# Exploring a nanobody interface with translation factor 5A

The target is eukaryotic translation initiation factor 5A from Penicillium brevicompactum. The site is a patch of beta strands and a nearby loop, where acidic, polar and hydrophobic side chains lie close together.

Target sequence: MSDNDEFENNVAQTGEGQGATYSVPVSTLRKNGHVVIDGRPCRLLQVSTTTEGSDLVAEDLFTDQEIEASLPSDATVNVPTVSRKDYQLVNVDDDEGMLNLQDIEGTPRDDIRIPNGTLGDQIKADFADGKDLVVMILSAMGESKPISVREATKAE

Starting nanobody (VHH) sequence: QVQLQESGGGLVQAGGSLRLSCAASGTIDSDNTMGWYRQAPGKERELVAGISYGGSTDYADSVKGRFTISRDNAKNTVYLQMNSLKPEDTAVYYCAVYRPIGGYKIRIIYYWGQGTQVTVSS

Here is the predicted structure of the unmutated complex.
């Protein structure tokens, strides 16, 4: 049994893409792919593979924490299902620090925090300018965050 | 928030020595390791040496016997004495604060310095 089999078993398989993970050999991992390390969904920044194993440099998708891992060559790892979905920005609730979003079917989503840093500043400024905004939400393993904003086109 | 400031880099001939220092501003948890990474042009970043609060050390195989890491906990400063330098040691050296996790070799990296250039001429 490899240590990575325990990581695979800690992640529940869920329907419809939320929280789902799947198991792969470590040898299939590539830069800019994804991996679960220590229960966290991560993007691979660097993968170095030898006959002795793989050395991974990764970044937590949500906390930006950098994590390195060394795995044996016969290990299996979990990979998160990562989704990206566009939402219309309906309002910015500055008092609660939240975005009020709506998907294409009209379903509200109000559980997303205004992101820190330049993205959050851009969202607030552009919304205050009266722009119609589309916010892309990245989701994996039950967590979600805004990753980009753009002005909507007429077709949207 | 912790800031790391490296010093001591420079140009040296092969066989020479340099001593790097990294001072941390702010509080570092005693469970964290301080250490040095390096990145040569066109290569991936690699761990060179680390030292825990309690003084336990770890070294990359390529530097064992030539480099010595030490730590002054009162000053939150880590030092890397680099002896018998080789051209392949040429790199930007980065100070880092990280926490190793038990089990497999997992390192959670909290802080990076800005880096200091070490150039070893032949």
């Amino acid at each position: 049994m490899s240590d990575n089999d325990e990581f695979e078993n800690n992640v529940a398989q869920t329907g419809e893409g939320q929280g789902a993970t799947y198991s792969v050999p470590v040898s299939t991992l590539r830069k800019n792919g994804h991996v679960v390390i220590d229960g966290r969904p991560c993007r691979l920044l660097q993968v170095s593979t030898t006959t002795e194993g793989s050395d991974l440099v990764a970044e937590d998708l949500f906390t930006d924490q950098e994590i390195e891992a060394s795995l044996p060559s016969d290990a299996t790892v979990n990979v998160p299902t990562v989704s990206r979905k566009d939402y219309q920005l309906v309002n910015v609730d500055d008092d609660e620090g939240m975005l009020n979003l709506q998907d294409i079917e009209g379903t509200p989503r109000d559980d997303i925090r205004i992101p820190n840093g330049t993205l959050g500043d851009q969202i607030k400024a552009d919304f205050a300018d009266g722009k119609d905004l589309v916010v892309m939400i990245l989701s994996a393993m039950g967590e979600s965050k805004p990753i980009s904003v753009r002005e909507a086109t007429k077709a949207e | 928030q912790v800031q790391l400031q490296e010093s001591g880099g420079g140009l040296v001939q092969a066989g020479g020595s340099l001593r790097l220092s990294c001072a941390a501003s702010g509080t570092i948890d005693s469970d964290n390791t301080m250490g040095w990474y390096r990145q040569a042009p066109g290569k991936e970043r690699e761990l060179v040496a680390g030292i825990s609060y309690g003084g336990s050390t770890d070294y990359a195989d390529s530097v064992k016997g030539r480099f010595t890491i030490s730590r002054d906990n009162a000053k939150n400063t880590v030092y890397l004495q680099m002896n018998s330098l080789k051209p392949e040691d040429t790199a930007v050296y980065y100070c880092a604060v990280y926490r190793p996790i038990g089990g497999y070799k997992i390192r959670i990296i909290y802080y990076w310095g800005q880096g200091t250039q070490v150039t070893v001429s032949s």

All structures and outcomes here come from computed predictions, not from binding measurements. Residues are numbered sequentially along each chain, not by an antibody scheme.

At the start, the binder's third complementarity-determining region (CDR3) runs alongside a target strand. Binder K105, R107 and I109 form backbone-to-backbone hydrogen bonds with target S70, E68 and E66, respectively. From the binder's framework, Y37, R45 and W112 engage the same glutamates, while E44 reaches target Q46 and S48. Each trial mutates the parent, meaning the best binder design so far.

## Trial 1: N32L/I109L

Binder N32, in CDR1, makes no steady contact with the target. I109 hydrogen-bonds through its backbone to target Q65 and E66 and lies against E66 and E68. What does leucine at both positions do?

Prediction: The variant ranks higher and becomes the parent. L32 still has no lasting contact, and L109 keeps the same partners. Leucine branches farther from the backbone and may fit the glutamates' carbon stems better, but the contacts do not explain the gain, and either mutation could contribute.

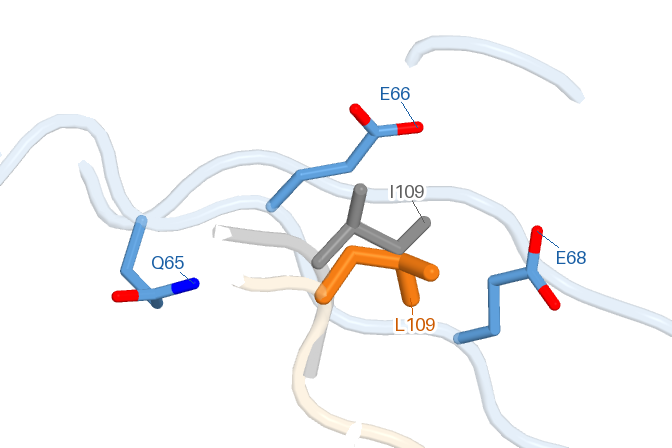
I109L near target Q65, E66 and E68, with the old side chain gray, the new one orange and target residues blue. Here and below, any dashes link polar atoms that lie close in one sampled model; the text goes by what most predictions agree on, which may be fewer bonds.

## Trial 2: K105H/L109E

Binder K105 pairs with the backbone of target S70, and L109 rests on target E66 and E68. How do histidine and glutamate fare in their places?

Prediction: This design is predicted to bind far worse, with no reliable placement on the target, so the parent stays. A negative charge beside two glutamates is a likely cause, though losing the lysine may also matter.

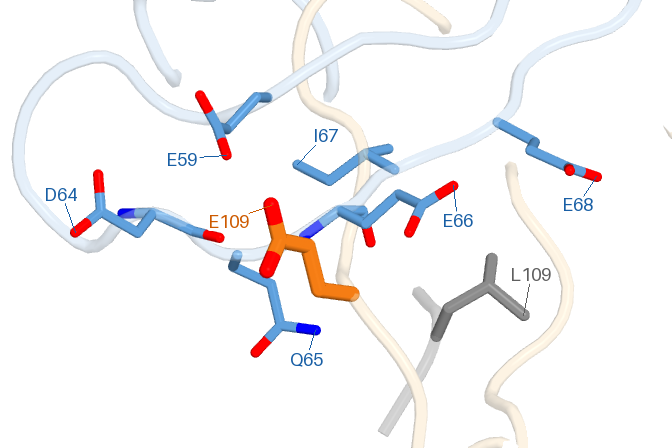
L109E, overlaid on the parent's pose, with target E59, D64 and Q65 through E68.

## Trial 3: D29E/I108Y

Binder D29, in CDR1, has no regular target partner, while I108 touches target Q65 and I67. What follows from a longer acid at 29 and an aromatic ring at 108?

Prediction: The pair is expected to help, and both mutations are carried forward. Y108 keeps the old contacts and reaches target D38 in the loop, adding packing and a hydrogen bond. E29 stays unengaged, so tyrosine's reach and polar tip are the likelier explanation, although it is not tested alone.

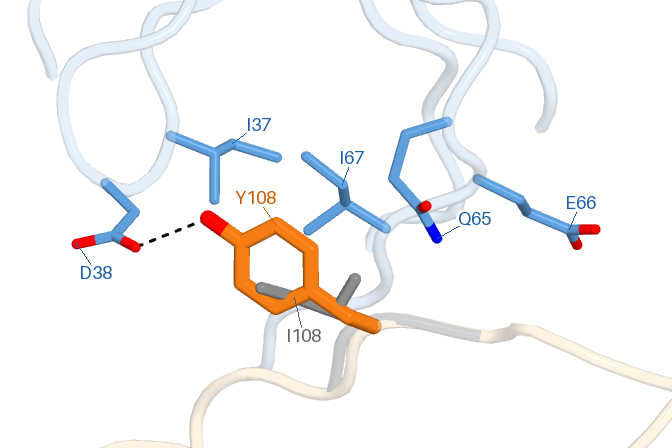
I108Y with target I37, D38, Q65, E66 and I67.

## Trial 4: K105Y/I106L

Binder K105 bonds to the backbone of target S70, and I106 leans on target I37. Does it matter if they become tyrosine and leucine?

Prediction: The variant ranks lower and is set aside. Y105 preserves the backbone bond, but L106 meets target D38 and A69 instead of I37. The cost may come from losing that hydrophobic partner, from removing a positive charge near an acidic surface, or both.

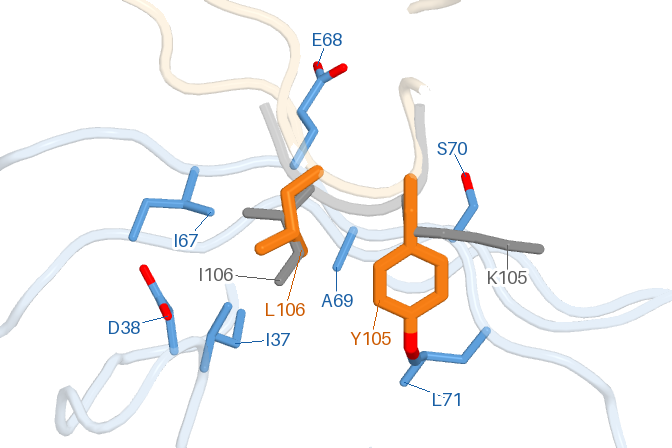
K105Y/I106L with target I37, D38 and I67 through L71.

## Trial 5: Y108I/L109I

Binder Y108 spans target D38, Q65 and I67, and L109 covers target E66 and E68. What happens when both return to isoleucine?

Prediction: Much weaker binding is expected, and the parent is kept. I108 loses target D38, and I109 keeps its backbone bonds but no longer packs against E66. Binder Y104 gains a contact with target L71. Since both CDR1 mutations remain, the drop shows that Y108, L109 or both matter to the parent's ranking.

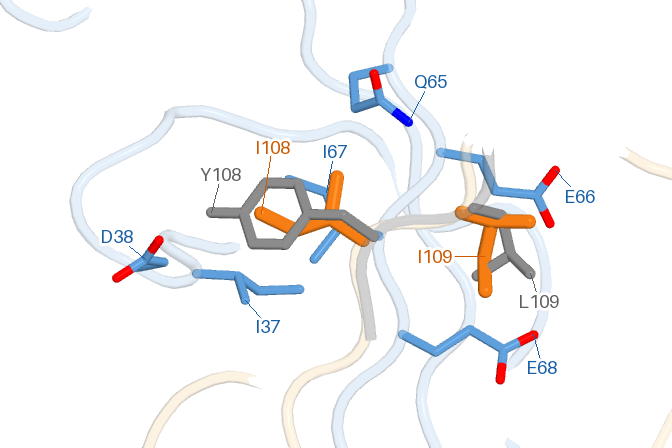
Y108I/L109I with target I37, D38 and Q65 through E68.

## Trial 6: L109F

Binder L109 lies across target E66 and E68. How does a larger, aromatic side chain suit this spot?

Prediction: Phenylalanine is predicted to bind worse, so leucine stays. F109 retains the same contacts, but target E68 loses its packing with binder Y37 and its salt bridge with binder R45. The ring may crowd these neighbors, a reminder to look beyond the mutated residue.

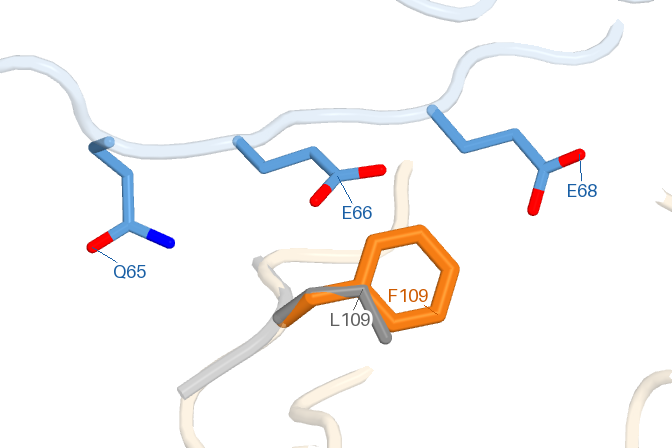
L109F with target Q65, E66 and E68.

## Trial 7: K105D/I106V

Binder K105 holds target S70 through the backbone, and I106 contacts target I37. What comes of reversing the charge of one and shortening the other?

Prediction: The design ranks far lower, has no dependable bound structure and is dropped. Aspartate may be repelled by the acidic site and tends to disfavor strand pairing, while valine may fall short of target I37. Their effects cannot be separated here.

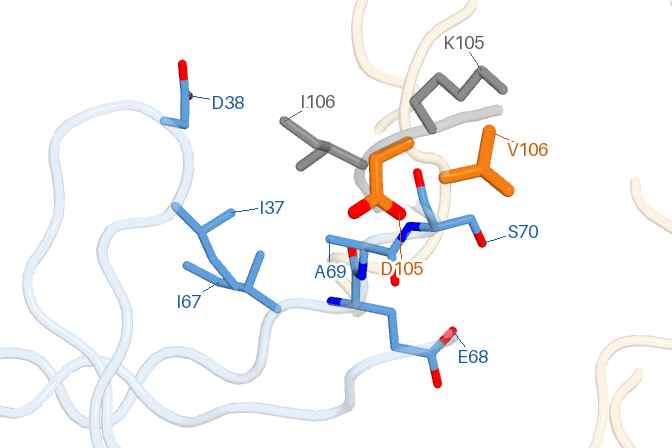
K105D/I106V, superimposed on the parent's pose, with target I37, D38 and I67 through S70.

## Trial 8: Y108E/L109M

Binder Y108 hydrogen-bonds to target D38 and touches Q65 and I67, while L109 sits against target E66 and E68. How do glutamate and methionine compare?

Prediction: Together they are expected to hurt badly, and neither is kept. The complex is too uncertain to assign contacts. Glutamate would replace a broad ring with a negative charge near target D38, a plausible penalty, but methionine's share is unknown.

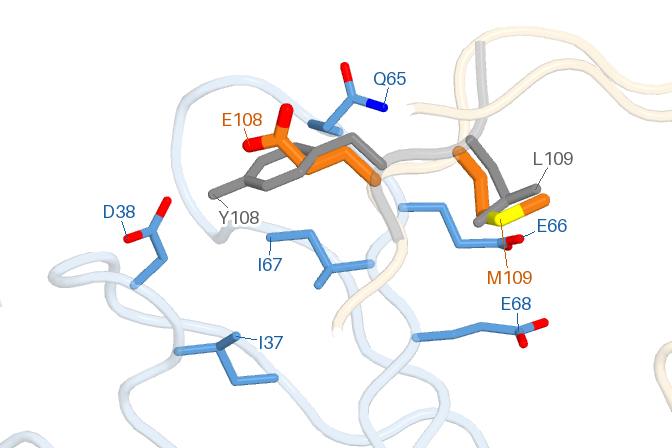
Y108E/L109M with target I37, D38 and Q65 through E68.

## Trial 9: Y104L/R107S

Binder Y104 only grazes target S70. R107 engages target E68 through backbone pairing, packing and a salt bridge. What is the effect of leucine at 104 and serine at 107?

Prediction: The variant falls far below the parent, which stays, and no convincing docked arrangement emerges. Serine can offer a backbone bond but no salt bridge, making R107S the stronger suspect, though Y104L may contribute.

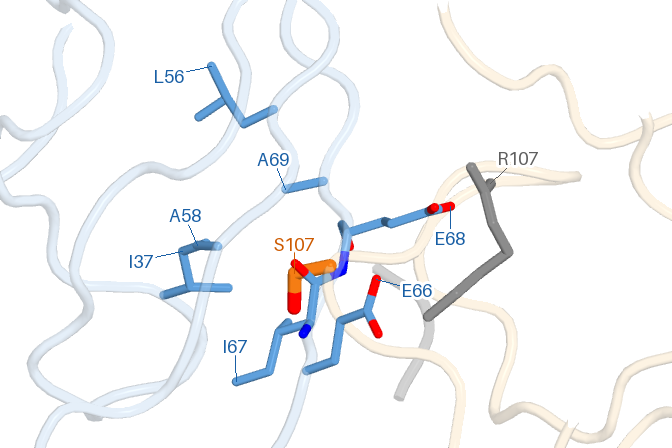
R107S, overlaid on the parent's pose, with target I37, L56, A58 and E66 through A69.

## Trial 10: K105A/L109F

Binder K105 meets target S70 backbone to backbone, and L109 rests on target E66 and E68. What if the first shrinks to alanine while the second becomes phenylalanine?

Prediction: This combination is predicted to bind worse and is not adopted. Both positions keep their contacts, but binder Y110 no longer lies against target Q65. As in trial 6, phenylalanine accompanies a loss elsewhere, which suggests an awkward fit. Alanine's own effect remains unclear.

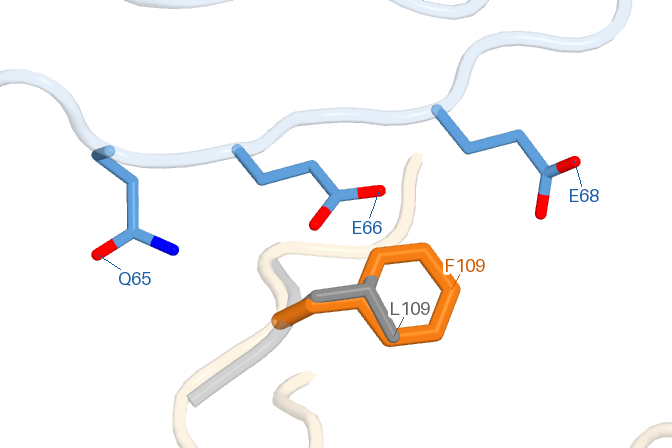
L109F beside target Q65, E66 and E68.

## Trial 11: R107L

Binder R107 pairs with target E68 through both backbone and charged side chain. What does hydrophobic leucine do here as the only mutation?

Prediction: It ranks far lower, without a trustworthy binding geometry, so arginine remains. This trial isolates the importance of the side chain at 107. Losing the salt bridge to target E68 is the likely reason, in keeping with trial 9.

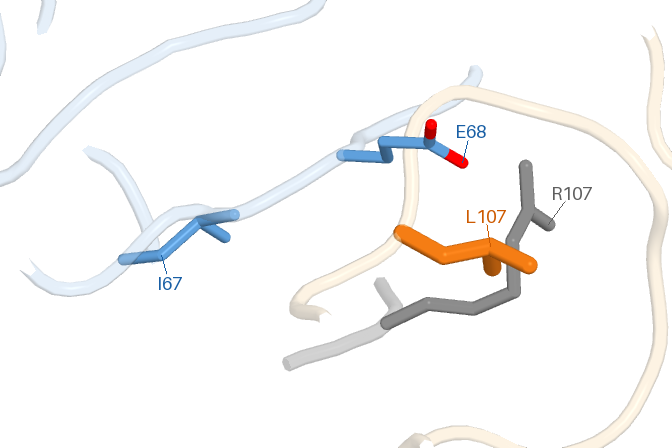
R107L, placed on the parent's pose, with target I67 and E68.

## Trial 12: L109S

Binder L109 bonds through its backbone to target Q65 and E66, and packs against E66 and E68. How does small, polar serine fare among these polar neighbors?

Prediction: Serine is expected to hurt greatly and is discarded, with the binder's position left uncertain. Glutamates have nonpolar stems beneath their charged tips, and serine is probably too small and polar to cover them.

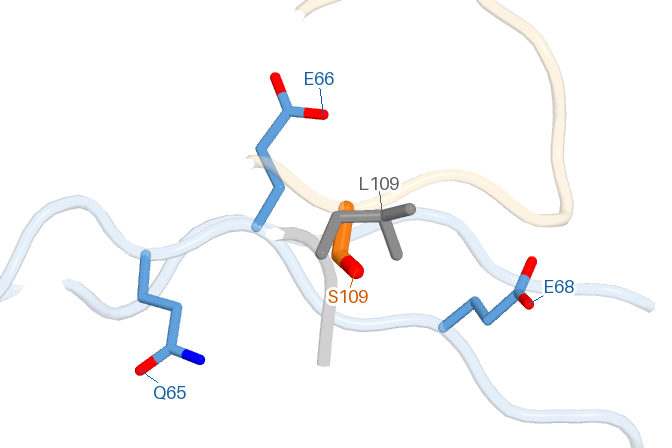
L109S with target Q65, E66 and E68.

## Trial 13: L109Q/Y110L

Binder L109 contacts target E66 and E68, and Y110 leans on target Q65. What results from an amide at 109 and an aliphatic side chain at 110?

Prediction: Binding is predicted to be far worse, with no well-defined complex, and the parent holds. Either mutation could weaken packing along the target strand, so this pair says little about Y110 itself.

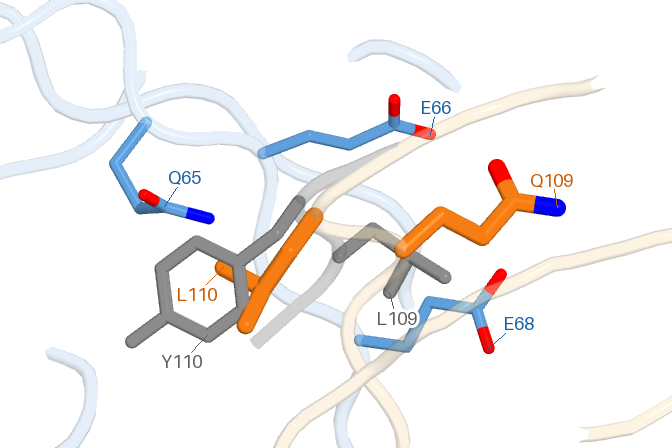
L109Q/Y110L, overlaid on the parent's pose, with target Q65, E66 and E68.

## Trial 14: L109Q

Here binder Y110 stays, and only L109, lying over target E66 and E68, changes. What does glutamine do alone?

Prediction: The variant again ranks far lower, cannot be placed with confidence and is rejected. L109Q therefore suffices for a large drop. Glutamine is close to leucine in size, which suggests that this position needs hydrophobic character as well as bulk.

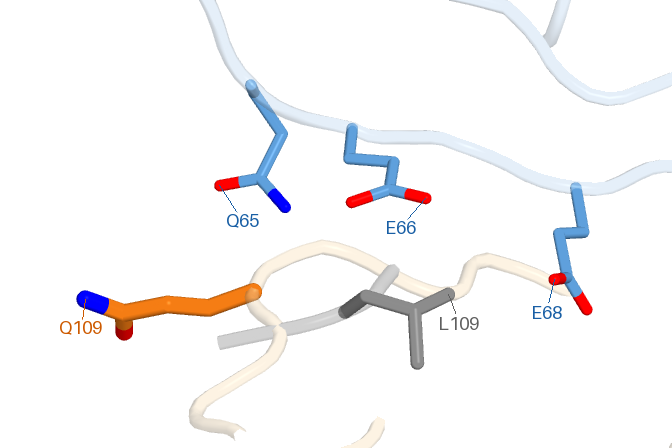
L109Q, superimposed on the parent's pose, with target Q65, E66 and E68.

## Trial 15: I106N/R107K

Binder I106 touches target I37, and R107 forms a salt bridge with target E68. What if 106 turns polar while 107 takes a different positive side chain?

Prediction: The pair is expected to hurt severely and is left behind, yielding no credible bound model. Asparagine may suit target I37 poorly, and lysine may not reproduce arginine's hydrogen-bond geometry. Keeping the charge is not enough in this pair, but lysine alone is untested.

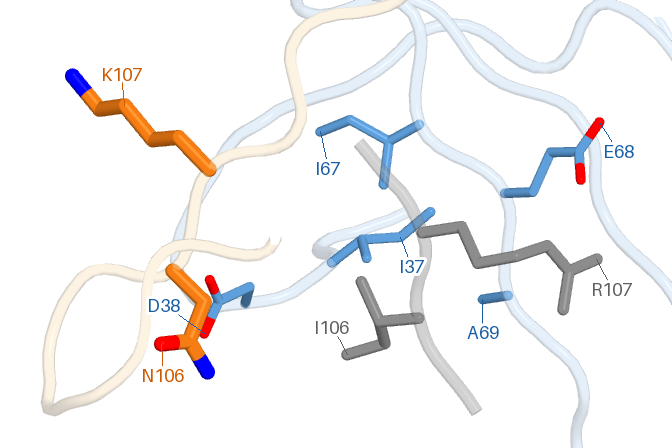
I106N/R107K, placed on the parent's pose, with target I37, D38, I67, E68 and A69.

## Trial 16: P100N

Binder P100 sits earlier in CDR3 and has no persistent target contact. What does exchanging its rigid ring for asparagine do?

Prediction: The variant is predicted to bind better and becomes the parent. N100 makes no steady contact either, so the contacts do not explain the gain. Removing proline's backbone constraint may let CDR3 settle more easily beside the target strand.

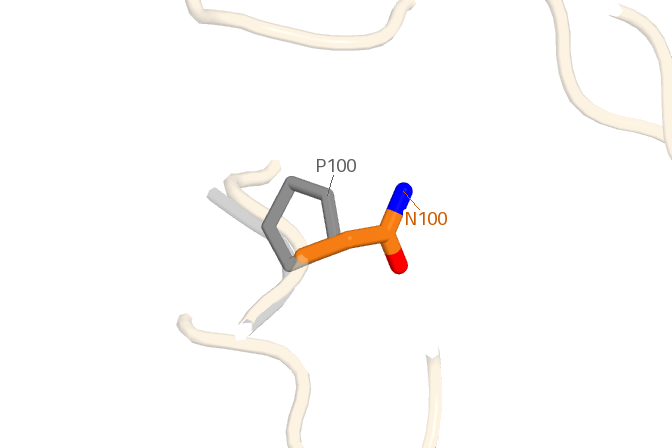
P100N, with no target residue close enough to be drawn.

## Trial 17: Y108L/L109I

Binder Y108 reaches target D38, Q65 and I67, while L109 lies on target E66 and E68. How do leucine at 108 and isoleucine at 109 fare in this parent?

Prediction: The design ranks far lower, and the parent is retained. L108 touches target Q65 and I67 but loses D38, while I109 keeps its position's contacts. This echoes trial 5 and points to the value of reaching D38, although both trials also include L109I.

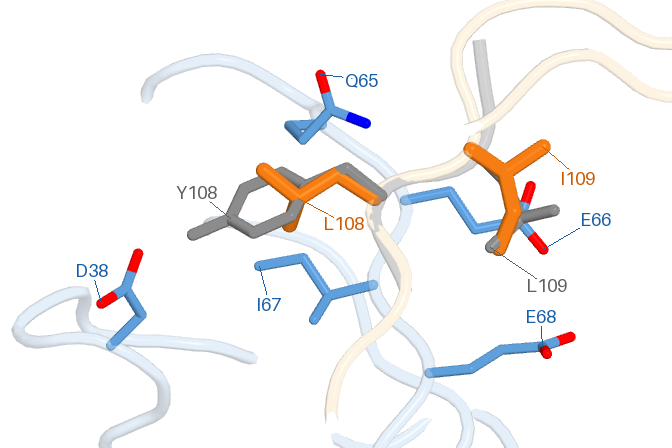
Y108L/L109I with target D38 and Q65 through E68.

## The resulting design

The best design comes from trial 16 and carries D29E/N32L/P100N/I108Y/I109L. It ranks far higher than the start, and its interface is predicted with moderate confidence.

Final sequence: QVQLQESGGGLVQAGGSLRLSCAASGTIESDLTMGWYRQAPGKERELVAGISYGGSTDYADSVKGRFTISRDNAKNTVYLQMNSLKPEDTAVYYCAVYRNIGGYKIRYLYYWGQGTQVTVSS

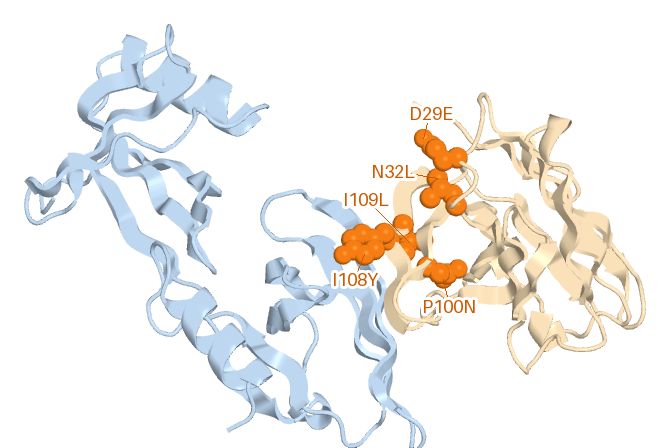
The whole final complex, with the target pale blue, the binder pale orange and side chains that differ from the start as orange spheres.

## What this target wants from a binder

The predictions favor a CDR3 that pairs its backbone with target E66, E68 and S70. Along that stretch, they favor arginine at binder 107 for a salt bridge to target E68, and a medium-sized hydrophobic residue at 109, with leucine the best tried. Tyrosine at 108, reaching target D38, and isoleucine at 106, against target I37, also appear favored, though the evidence comes from paired mutations.

The best design also keeps binder K105 and Y110, along with framework contacts from Y37, E44, R45 and W112. Away from the contacts, asparagine is favored over proline at binder 100.

The predictions argue against serine, glutamine or phenylalanine at binder 109, and against removing the charge at 107. They also caution against acidic residues at 105, 108 or 109: every pair of mutations that places one there, near this already acidic surface, ranks far lower.